The target was a Protein C-ets-1-like sequence from Bilateria, possibly a single domain of the protein. Its site was mostly helical, with adjoining loops, and combined exposed hydrophobic side chains with several acidic ones.

Target sequence: MTEALKASFASWEKEQIRLNIVKDPRQWSESNVAQWLCWAIREFSLEGVTLHQFYMRGKDICSMGKESFLARAPPFMGDILWEHLEILQKGK

The binder, a nanobody, began as: QVQLVESGGALVQPGGSLRLSCAASGFTYPPLLVRWYRQAPGKEREWVAGMLLYTGKTSYEDSVKGRFTISRDDARNTVYLQMNSLKPEDTAVYYCNVIVRGAYWGQGTQVTVSS

Here is the predicted structure of the unmutated complex.
Amino acid sequence: MTEALKASFASWEKEQIRLNIVKDPRQWSESNVAQWLCWAIREFSLEGVTLHQFYMRGKDICSMGKESFLARAPPFMGDILWEHLEILQKGK
Amino acid sequence: QVQLVESGGALVQPGGSLRLSCAASGFTYPPLLVRWYRQAPGKEREWVAGMLLYTGKTSYEDSVKGRFTISRDDARNTVYLQMNSLKPEDTAVYYCNVIVRGAYWGQGTQVTVSS
């Protein structure tokens, strides 16, 4: 299941390289977080997600916990973002 | 290529039930989210129900809570919308929407609730 979900997110690697964003989301600047959100919104048509909901550094977004993260985004949209963020935090 | 085929729309009396199906094929990657939308004549398309396919988490628009249930059959790559206690205001074309890598829509299936 997790391996199949990684394939759904695979286009991020190209975007990450193009934008020179480090792999570990805990090291992302506020700008890197915004760039990740723009990709995800575009890639998955995430309705109601805005950059202002997550205007923070990667370490802050990664450390807030799932419940706090999901509360900042519309239903389902935050779940998709969180799933990718968890995959990235585990590496690979 | 990706295909989504809705079926099950019909004419039904108020208080009746229908089950809609959304059959998916051609996906290279597992779908993440399925949603049902509906559009009545002269109105904007509105969200009805949704399910995160990798967890089973569901949510419903307030006017259908308790009457509509979204479910799935992973073996058939099919998602269902069970519609009970149907009302004339539920009359619409119902659309399946799937998020995988991009958004995909079916062609719609007509539901008419009338005496």

Numbering is sequential along each chain and follows no antibody scheme. All structures and binding effects came from computed models of the interface, not from measurement. Each step mutated the best design so far, called the reference, and mutations were carried forward only where stated.

## Step 1: Leu52 and Ser59

The mutations p.Leu52Val and p.Ser59Gln altered two CDR2 residues resting on target Phe76; the leucine also met target Asp79. Together they were predicted to impair binding severely. No reliable pose emerged, though the shorter valine may have lacked the necessary reach.

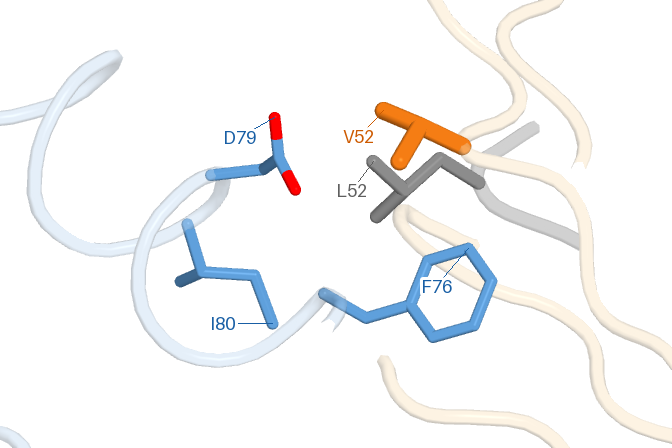
Position 52 (p.Leu52Val) near target Phe76, Asp79 and Ile80, with the old side chain gray, the new one orange and target residues blue. Dashes in these pictures mark polar contacts in a single prediction; the description keeps to bonds found in a majority of the models.

## Step 2: Leu33 and Leu52

Two leucines became aromatic through p.Leu33Trp and p.Leu52Phe. Both had touched target Phe76, the first also reaching target Ile80. The modelled interaction got much weaker and its geometry uncertain, perhaps because the rings crowded a closely fitted patch.

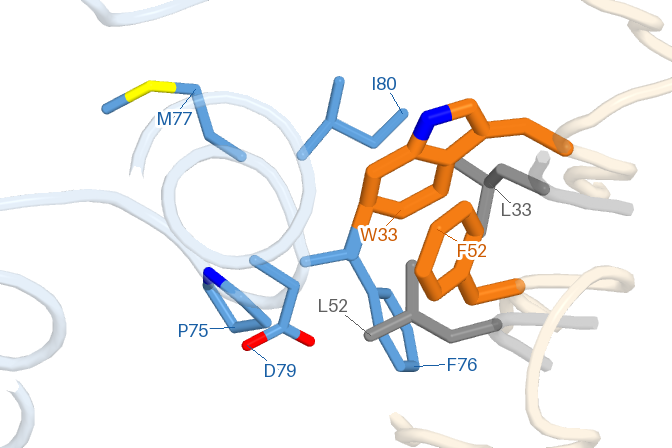
Mutations p.Leu33Trp and p.Leu52Phe beside target Phe76, Asp79 and Ile80.

## Step 3: Gly56 and Ile99

Here p.Gly56Asp changed a residue without a lasting contact, while p.Ile99Arg replaced a CDR3 side chain lying against target Phe44. The pair was predicted to weaken binding. Without a dependable pose, the loss could not be traced to either new charge.

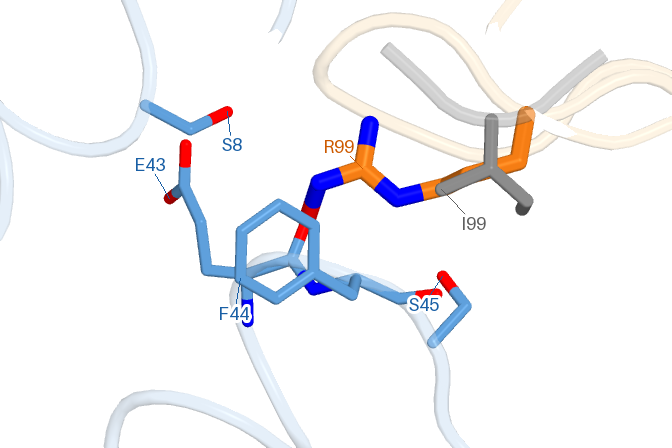
Mutation p.Ile99Arg near target Glu43, Phe44 and Ser45.

## Step 4: Tyr29 and Met51

In CDR1, p.Tyr29Met removed a ring from target Ala7; in CDR2, p.Met51Tyr enlarged a residue that only grazed target Phe76. Predicted binding diminished sharply, and the nanobody could not be placed confidently. The new tyrosine may have disturbed the binder's own packing.

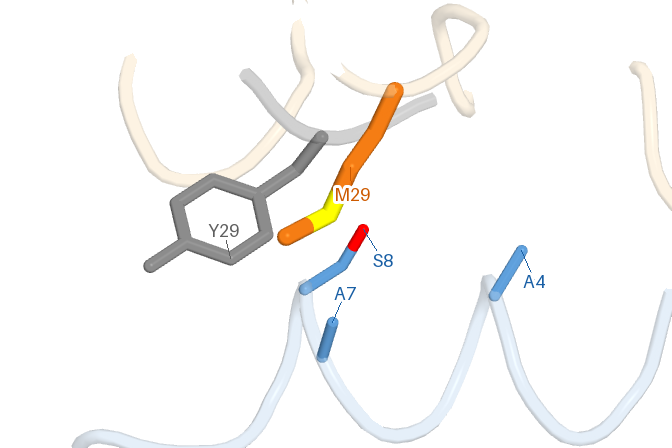
Mutation p.Tyr29Met, overlaid on the earlier design's pose, with target Ala4, Ala7 and Ser8.

## Step 5: Arg35 and Ile99

The mutations p.Arg35Asn and p.Ile99Tyr replaced, respectively, the salt-bridge partner of target Glu47 and a packing partner of target Phe44. They were predicted to impair binding. New contacts were unresolved, but losing a positive charge opposite the glutamate was a plausible cost.

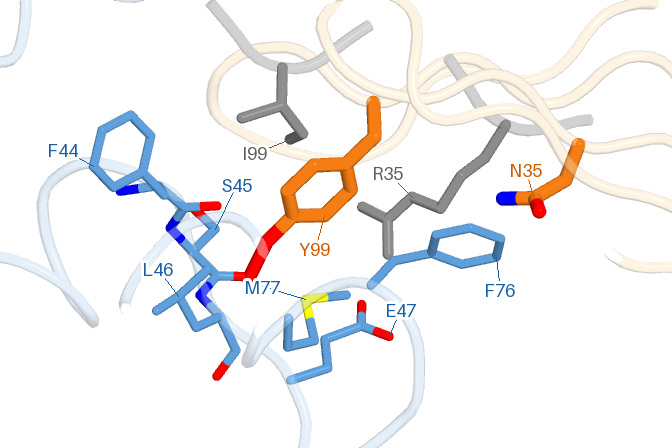
Mutations p.Ile99Tyr and p.Arg35Asn with target Phe44, Glu47 and Met77.

## Step 6: Pro30 and Val100

Before p.Pro30Phe and p.Val100Thr, the proline lay against target Ala4 and the valine brushed target Ser8 and Phe44. The modelled interaction got stronger, and both mutations entered the reference.

Binder Phe30 spread across target Met1, Ala4 and Leu5, keeping the backbone hydrogen bond to target Ser8, while the threonine remained peripheral. Broader hydrophobic coverage of the target's N-terminus was the likelier cause, although neither mutation was tested alone.

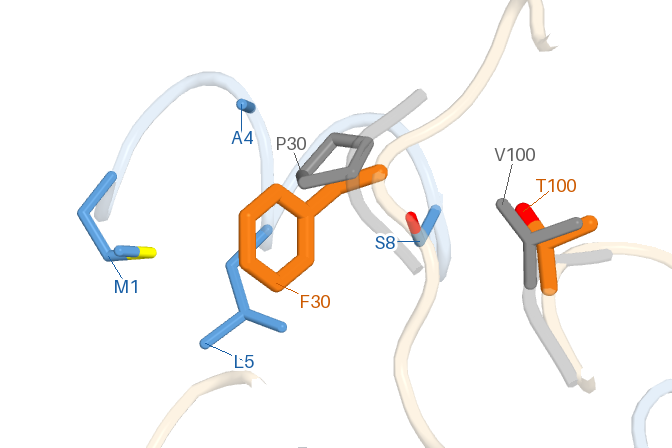
Mutations p.Pro30Phe and p.Val100Thr with target Met1, Ala4, Leu5 and Ser8.

## Step 7: Phe30 and Leu32

Next, p.Phe30Tyr added a hydroxyl to the ring covering the target's N-terminus, and p.Leu32Val shortened a residue contacting target Ser8, Phe9 and Phe44. This was predicted to weaken binding greatly. The tyrosine merely skimmed target Ala4, the valine moved to target Ala4 and Leu5, and binder Leu33 left target Ile80, suggesting that CDR1 had slipped.

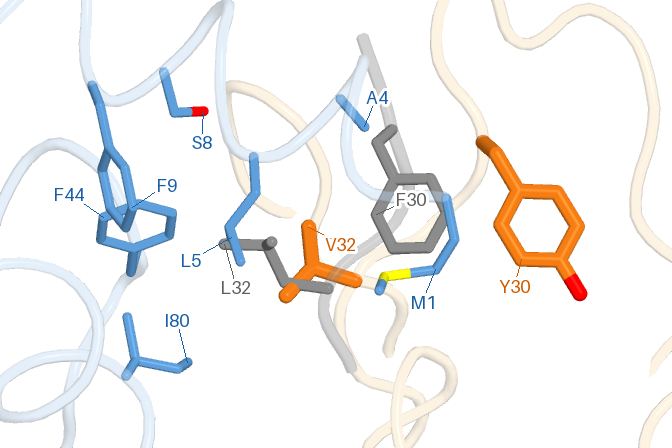
Mutations p.Leu32Val and p.Phe30Tyr among target Ala4, Leu5, Ser8 and Phe44.

## Step 8: Leu52 and Gly102

The mutation p.Leu52Pro, facing target Phe76 and Asp79, accompanied p.Gly102Glu, at a backbone hydrogen bond with target Glu43. The modelled interaction became far weaker, with no settled arrangement. Proline may have distorted CDR2, and the two glutamates may have repelled each other.

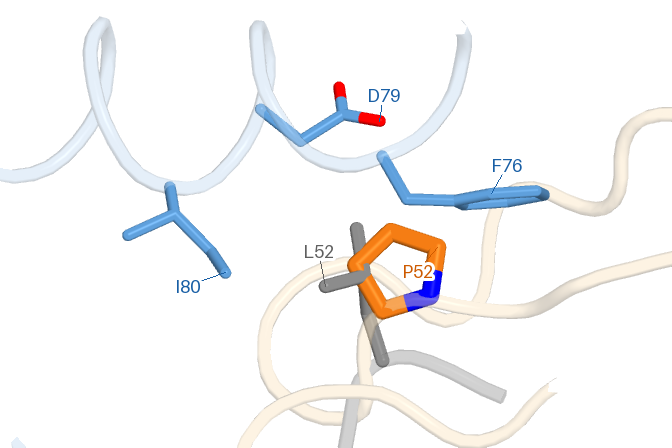
Mutation p.Leu52Pro beside target Phe76, Asp79 and Ile80.

## Step 9: Gly50, Leu52 and Ser59

Three residues touching target Phe76, the glycine only lightly, grew through p.Gly50Lys, p.Leu52Phe and p.Ser59Ile. The combination was predicted to diminish binding drastically. Crowding around the target's ring seemed likely, though no trustworthy pose showed it.

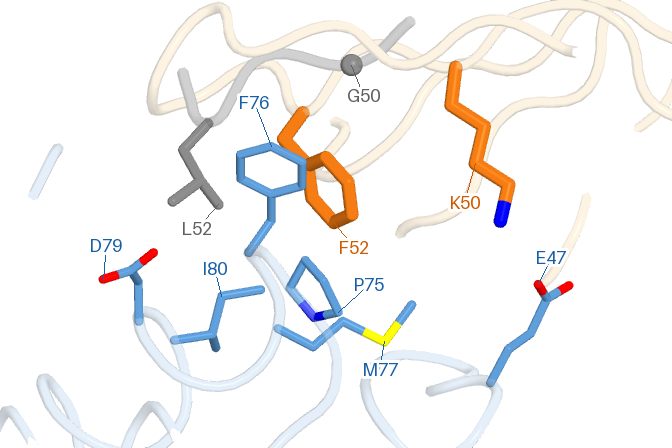
Mutations p.Leu52Phe and p.Gly50Lys with target Glu47, Phe76 and Asp79.

## Step 10: Leu32, Tyr54 and Thr100

This step combined p.Leu32Gly, p.Tyr54Leu and p.Thr100Leu. The old leucine met target Ser8, Phe9 and Phe44, the tyrosine leaned on target Leu5 and Glu83, and the threonine made only glancing contacts. Predicted binding was severely impaired. The pose was uncertain, but trimming two packing side chains probably sacrificed buried surface.

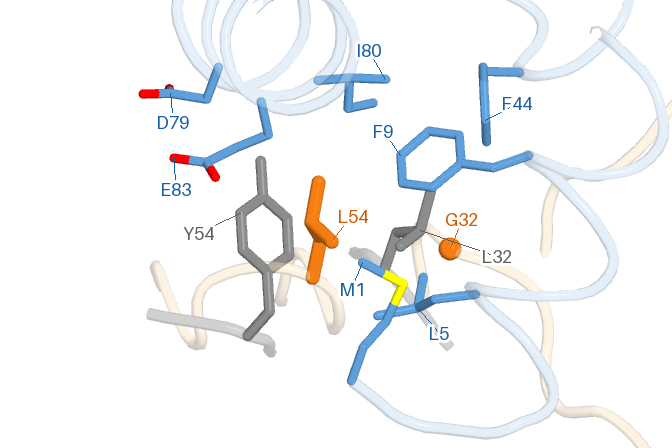
Mutations p.Tyr54Leu and p.Leu32Gly with target Leu5, Phe9, Phe44 and Glu83.

## Step 11: Tyr54 and Ser59

With p.Tyr54Phe, a residue hydrogen-bonded to the backbone of target Asp79 and Ile80 lost its hydroxyl, while p.Ser59Met lengthened a neighbour of target Phe76. The pair was predicted to boost binding and joined the reference.

Binder Phe54 nestled against target Leu5, Asp79, Ile80 and Glu83, and the flexible methionine reached target Pro75 as well as Phe76. Wider packing at one or both positions apparently outweighed the hydrogen bonds, whose net value is often small because polar groups must first shed water.

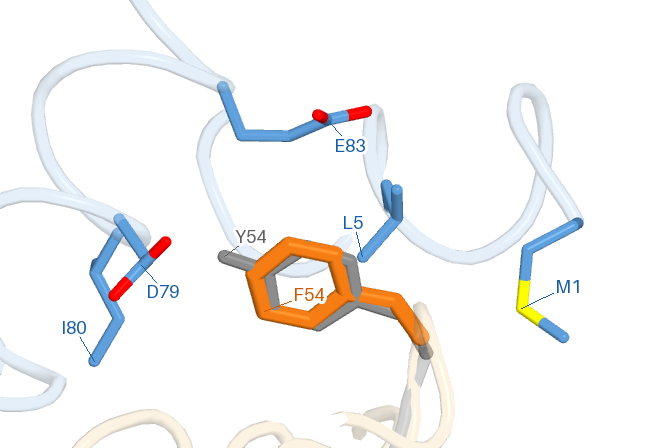
Mutation p.Tyr54Phe among target Leu5, Asp79, Ile80 and Glu83.

## Step 12: Phe54 and Arg101

That ring was replaced through p.Phe54Leu, alongside p.Arg101His; the arginine had touched target Ser8 and Ser11 and formed a salt bridge with target Glu43. The modelled interaction got weaker. Leucine missed target Asp79, and the mostly neutral histidine offered the glutamate only a hydrogen bond. Either loss could have been responsible.

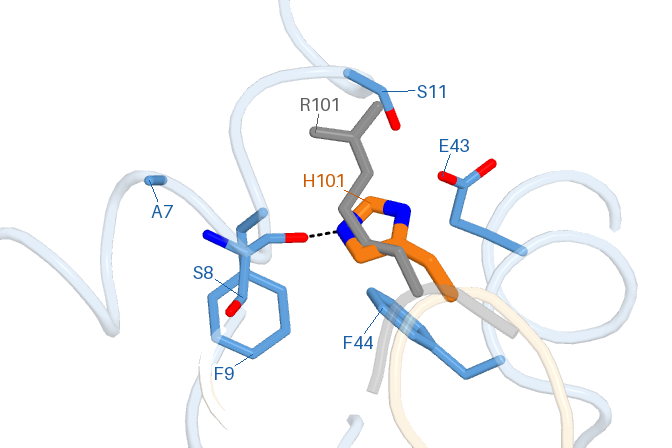
Mutation p.Arg101His near target Ser8, Ser11, Glu43 and Phe44.

## Step 13: Leu32 and Phe54

The mutation p.Leu32Ile reshaped a contact with target Phe44, and p.Phe54Trp enlarged the ring beside target Leu5 and Asp79. They were predicted to diminish binding. Isoleucine gained neighbours, but tryptophan lost target Asp79, and binder Phe30 lost target Leu5 and its hydrogen bond to target Ser8. The new packing seemingly displaced better contacts.

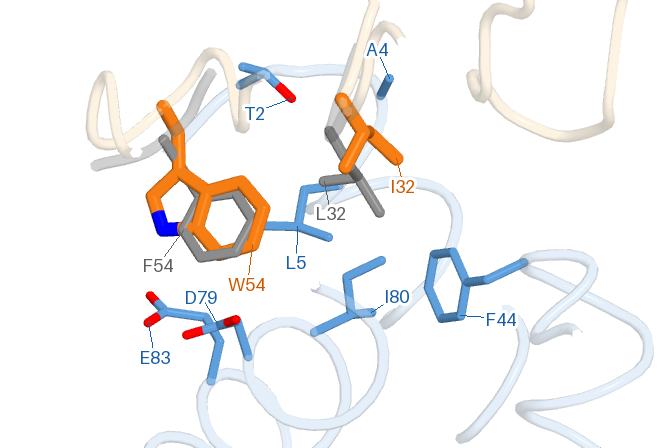
Mutations p.Phe54Trp and p.Leu32Ile with target Leu5, Phe44, Ile80 and Glu83.

## Step 14: Leu33 and Arg35

Here p.Leu33Asn put a polar group where leucine had met target Phe76, and p.Arg35Tyr removed the charge paired with target Glu47. Predicted binding weakened greatly. No convincing pose remained, consistent with losing a hydrophobic and an electrostatic anchor together.

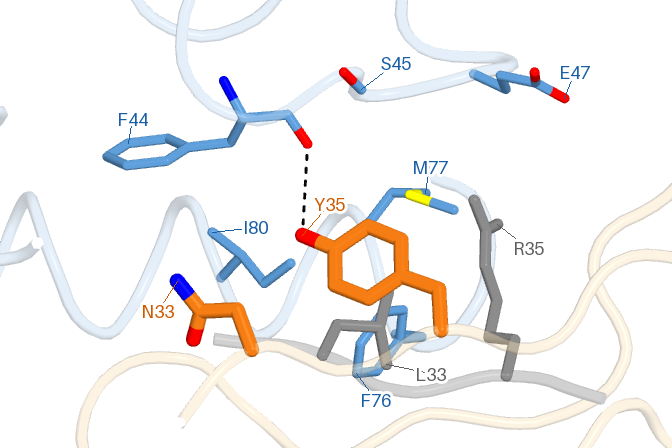
Mutations p.Arg35Tyr and p.Leu33Asn near target Glu47, Phe76 and Ile80.

## Step 15: Tyr29 and Lys57

Before p.Tyr29Leu and p.Lys57Ile, the tyrosine covered target Ala7 and Ser8 and the lysine formed a salt bridge with target Asp79. The changes were predicted to impair binding. Leucine kept only the alanine contact, and isoleucine just brushed target Phe76, probably a poor exchange for an ion pair.

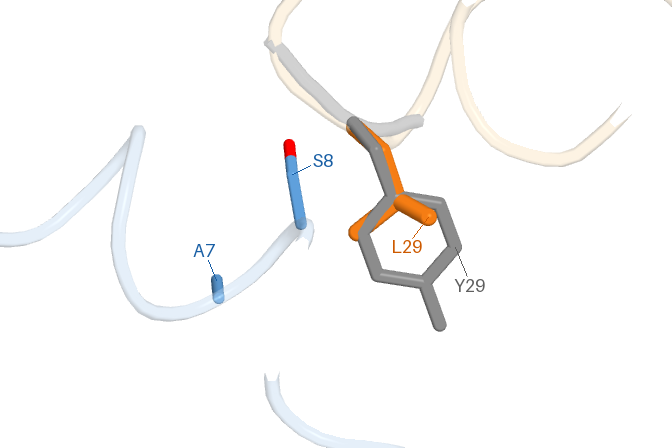
Mutation p.Tyr29Leu beside target Ala7 and Ser8.

## Step 16: Met51 and Leu52

The mutations p.Met51Leu and p.Leu52Tyr altered, respectively, a marginal and a close partner of target Phe76. The modelled interaction got far weaker. Tyrosine additionally reached target Ile80, but binder Phe54 lost that contact and binder Phe30 left target Leu5. The larger ring may have wedged the surfaces apart.

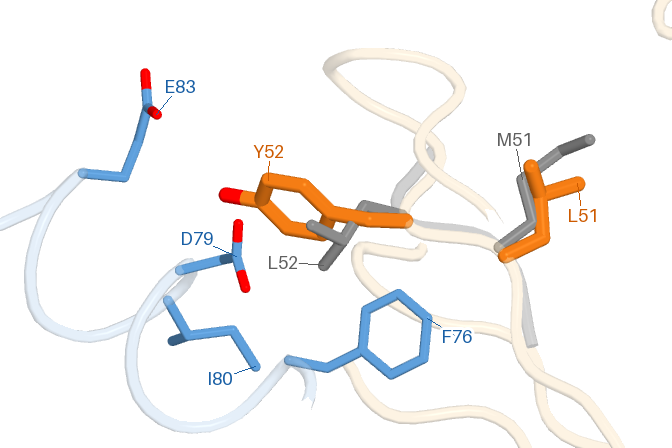
Mutations p.Leu52Tyr and p.Met51Leu with target Phe76, Asp79 and Ile80.

## Step 17: Thr28, Phe30 and Met59

Alongside p.Thr28Pro, at a position without steady contacts, p.Phe30Pro and p.Met59Ser restored starting residues opposite the target's N-terminus and its Pro75–Phe76 loop. This was predicted to weaken binding. Those positions lost target Met1, Leu5 and Pro75 and the hydrogen bond to target Ser8, supporting the value of the larger side chains without separating their contributions.

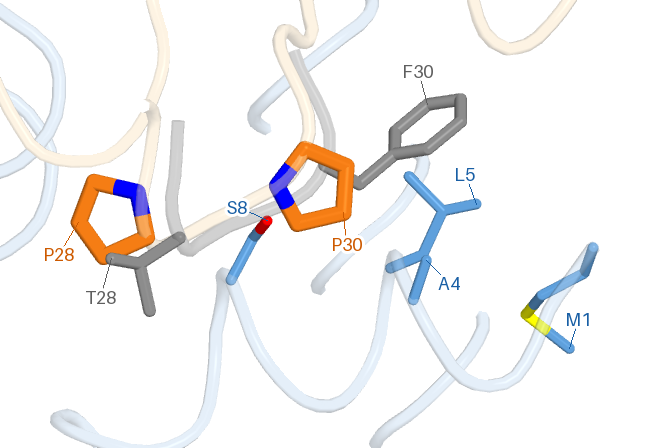
Mutations p.Phe30Pro and p.Thr28Pro with target Met1, Ala4, Leu5 and Ser8.

## Step 18: Tyr29 and Phe54

The mutation p.Tyr29Arg replaced the ring over target Ala7 and Ser8, while p.Phe54Tyr returned a hydroxyl beside target Asp79 and Ile80. Predicted binding diminished. Arginine scarcely reached the alanine, and binder Tyr54 regained its hydrogen bonds to the target backbone at the expense of packing. Both changes may have loosened the fit.

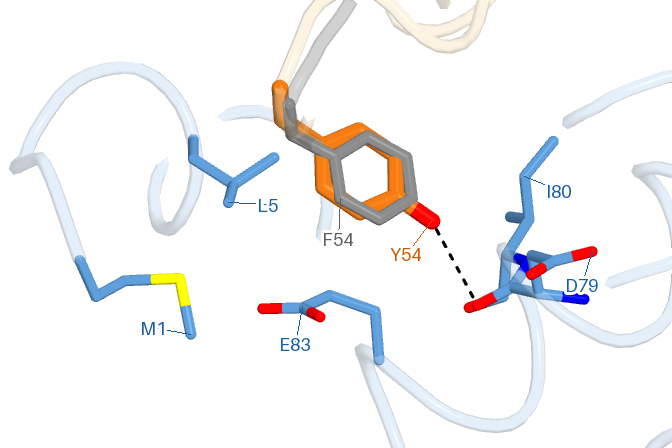
Mutation p.Phe54Tyr among target Leu5, Asp79, Ile80 and Glu83.

## Step 19: Leu53, Thr58 and Ile99

This step combined p.Leu53Met, p.Thr58Ile and p.Ile99Lys. The leucine had grazed target Met1, the threonine had no lasting partner, and the isoleucine rested on target Phe44. The trio was predicted to improve binding and was retained.

Binder Lys99 formed a salt bridge with target Glu47, hydrogen-bonded to the backbone of target Phe44 and Ser45, and lay against target Met77. The other two positions gained no contacts, so the lysine's fit to this loop was the likeliest explanation. Arginine here had accompanied a predicted loss in step 3, perhaps because of its bulkier head or the aspartate introduced with it.

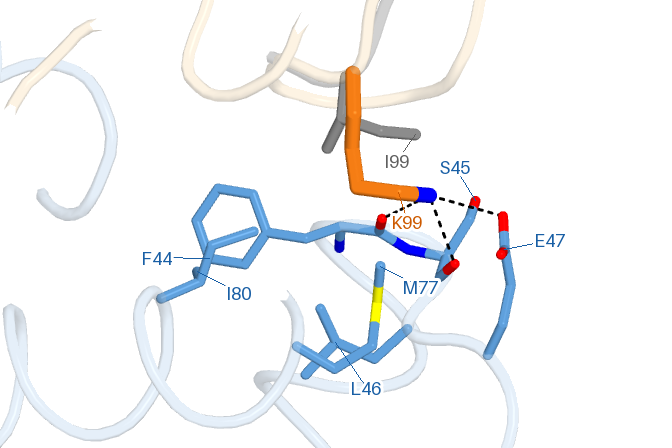
Mutation p.Ile99Lys with target Phe44, Ser45, Glu47 and Met77.

## The resulting design

Step 19 gave the best design overall, predicted to bind far more strongly than the start, with a confidently modelled interface. It carried p.Pro30Phe, p.Leu53Met, p.Tyr54Phe, p.Thr58Ile, p.Ser59Met, p.Ile99Lys and p.Val100Thr.

Final sequence: QVQLVESGGALVQPGGSLRLSCAASGFTYFPLLVRWYRQAPGKEREWVAGMLMFTGKIMYEDSVKGRFTISRDDARNTVYLQMNSLKPEDTAVYYCNVKTRGAYWGQGTQVTVSS

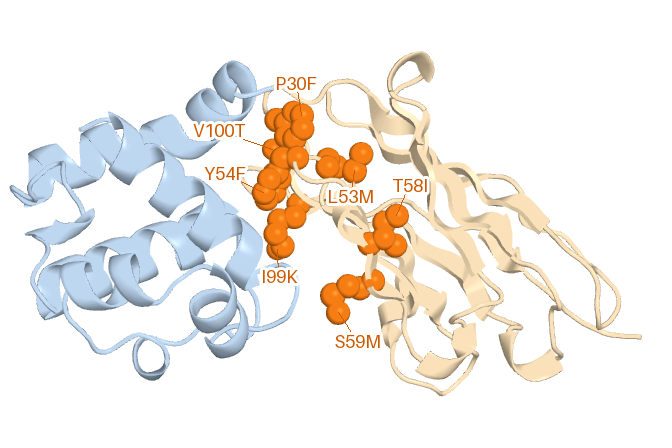
The final complex, with the target pale blue, the binder pale orange and side chains differing from the start as orange spheres.

Because mutations always came in groups, individual preferences remained inferences. The predictions favored closely sized hydrophobic side chains on the binder: Phe30 over the target's N-terminus, Phe54 between target Leu5 and Ile80, Leu32 against target Phe44, and Leu33, Trp47, Leu52 and Met59 around target Phe76. They also favored positive charges facing the acids, with binder Arg35 and Lys99 at target Glu47, binder Lys57 at target Asp79, and binder Arg101 at target Glu43.

The predictions argued against removing those charges, replacing binder Tyr29 or Gly102, or reshaping the binder's leucines at 32, 33 and especially 52, where every replacement, smaller or larger, accompanied a large computed loss.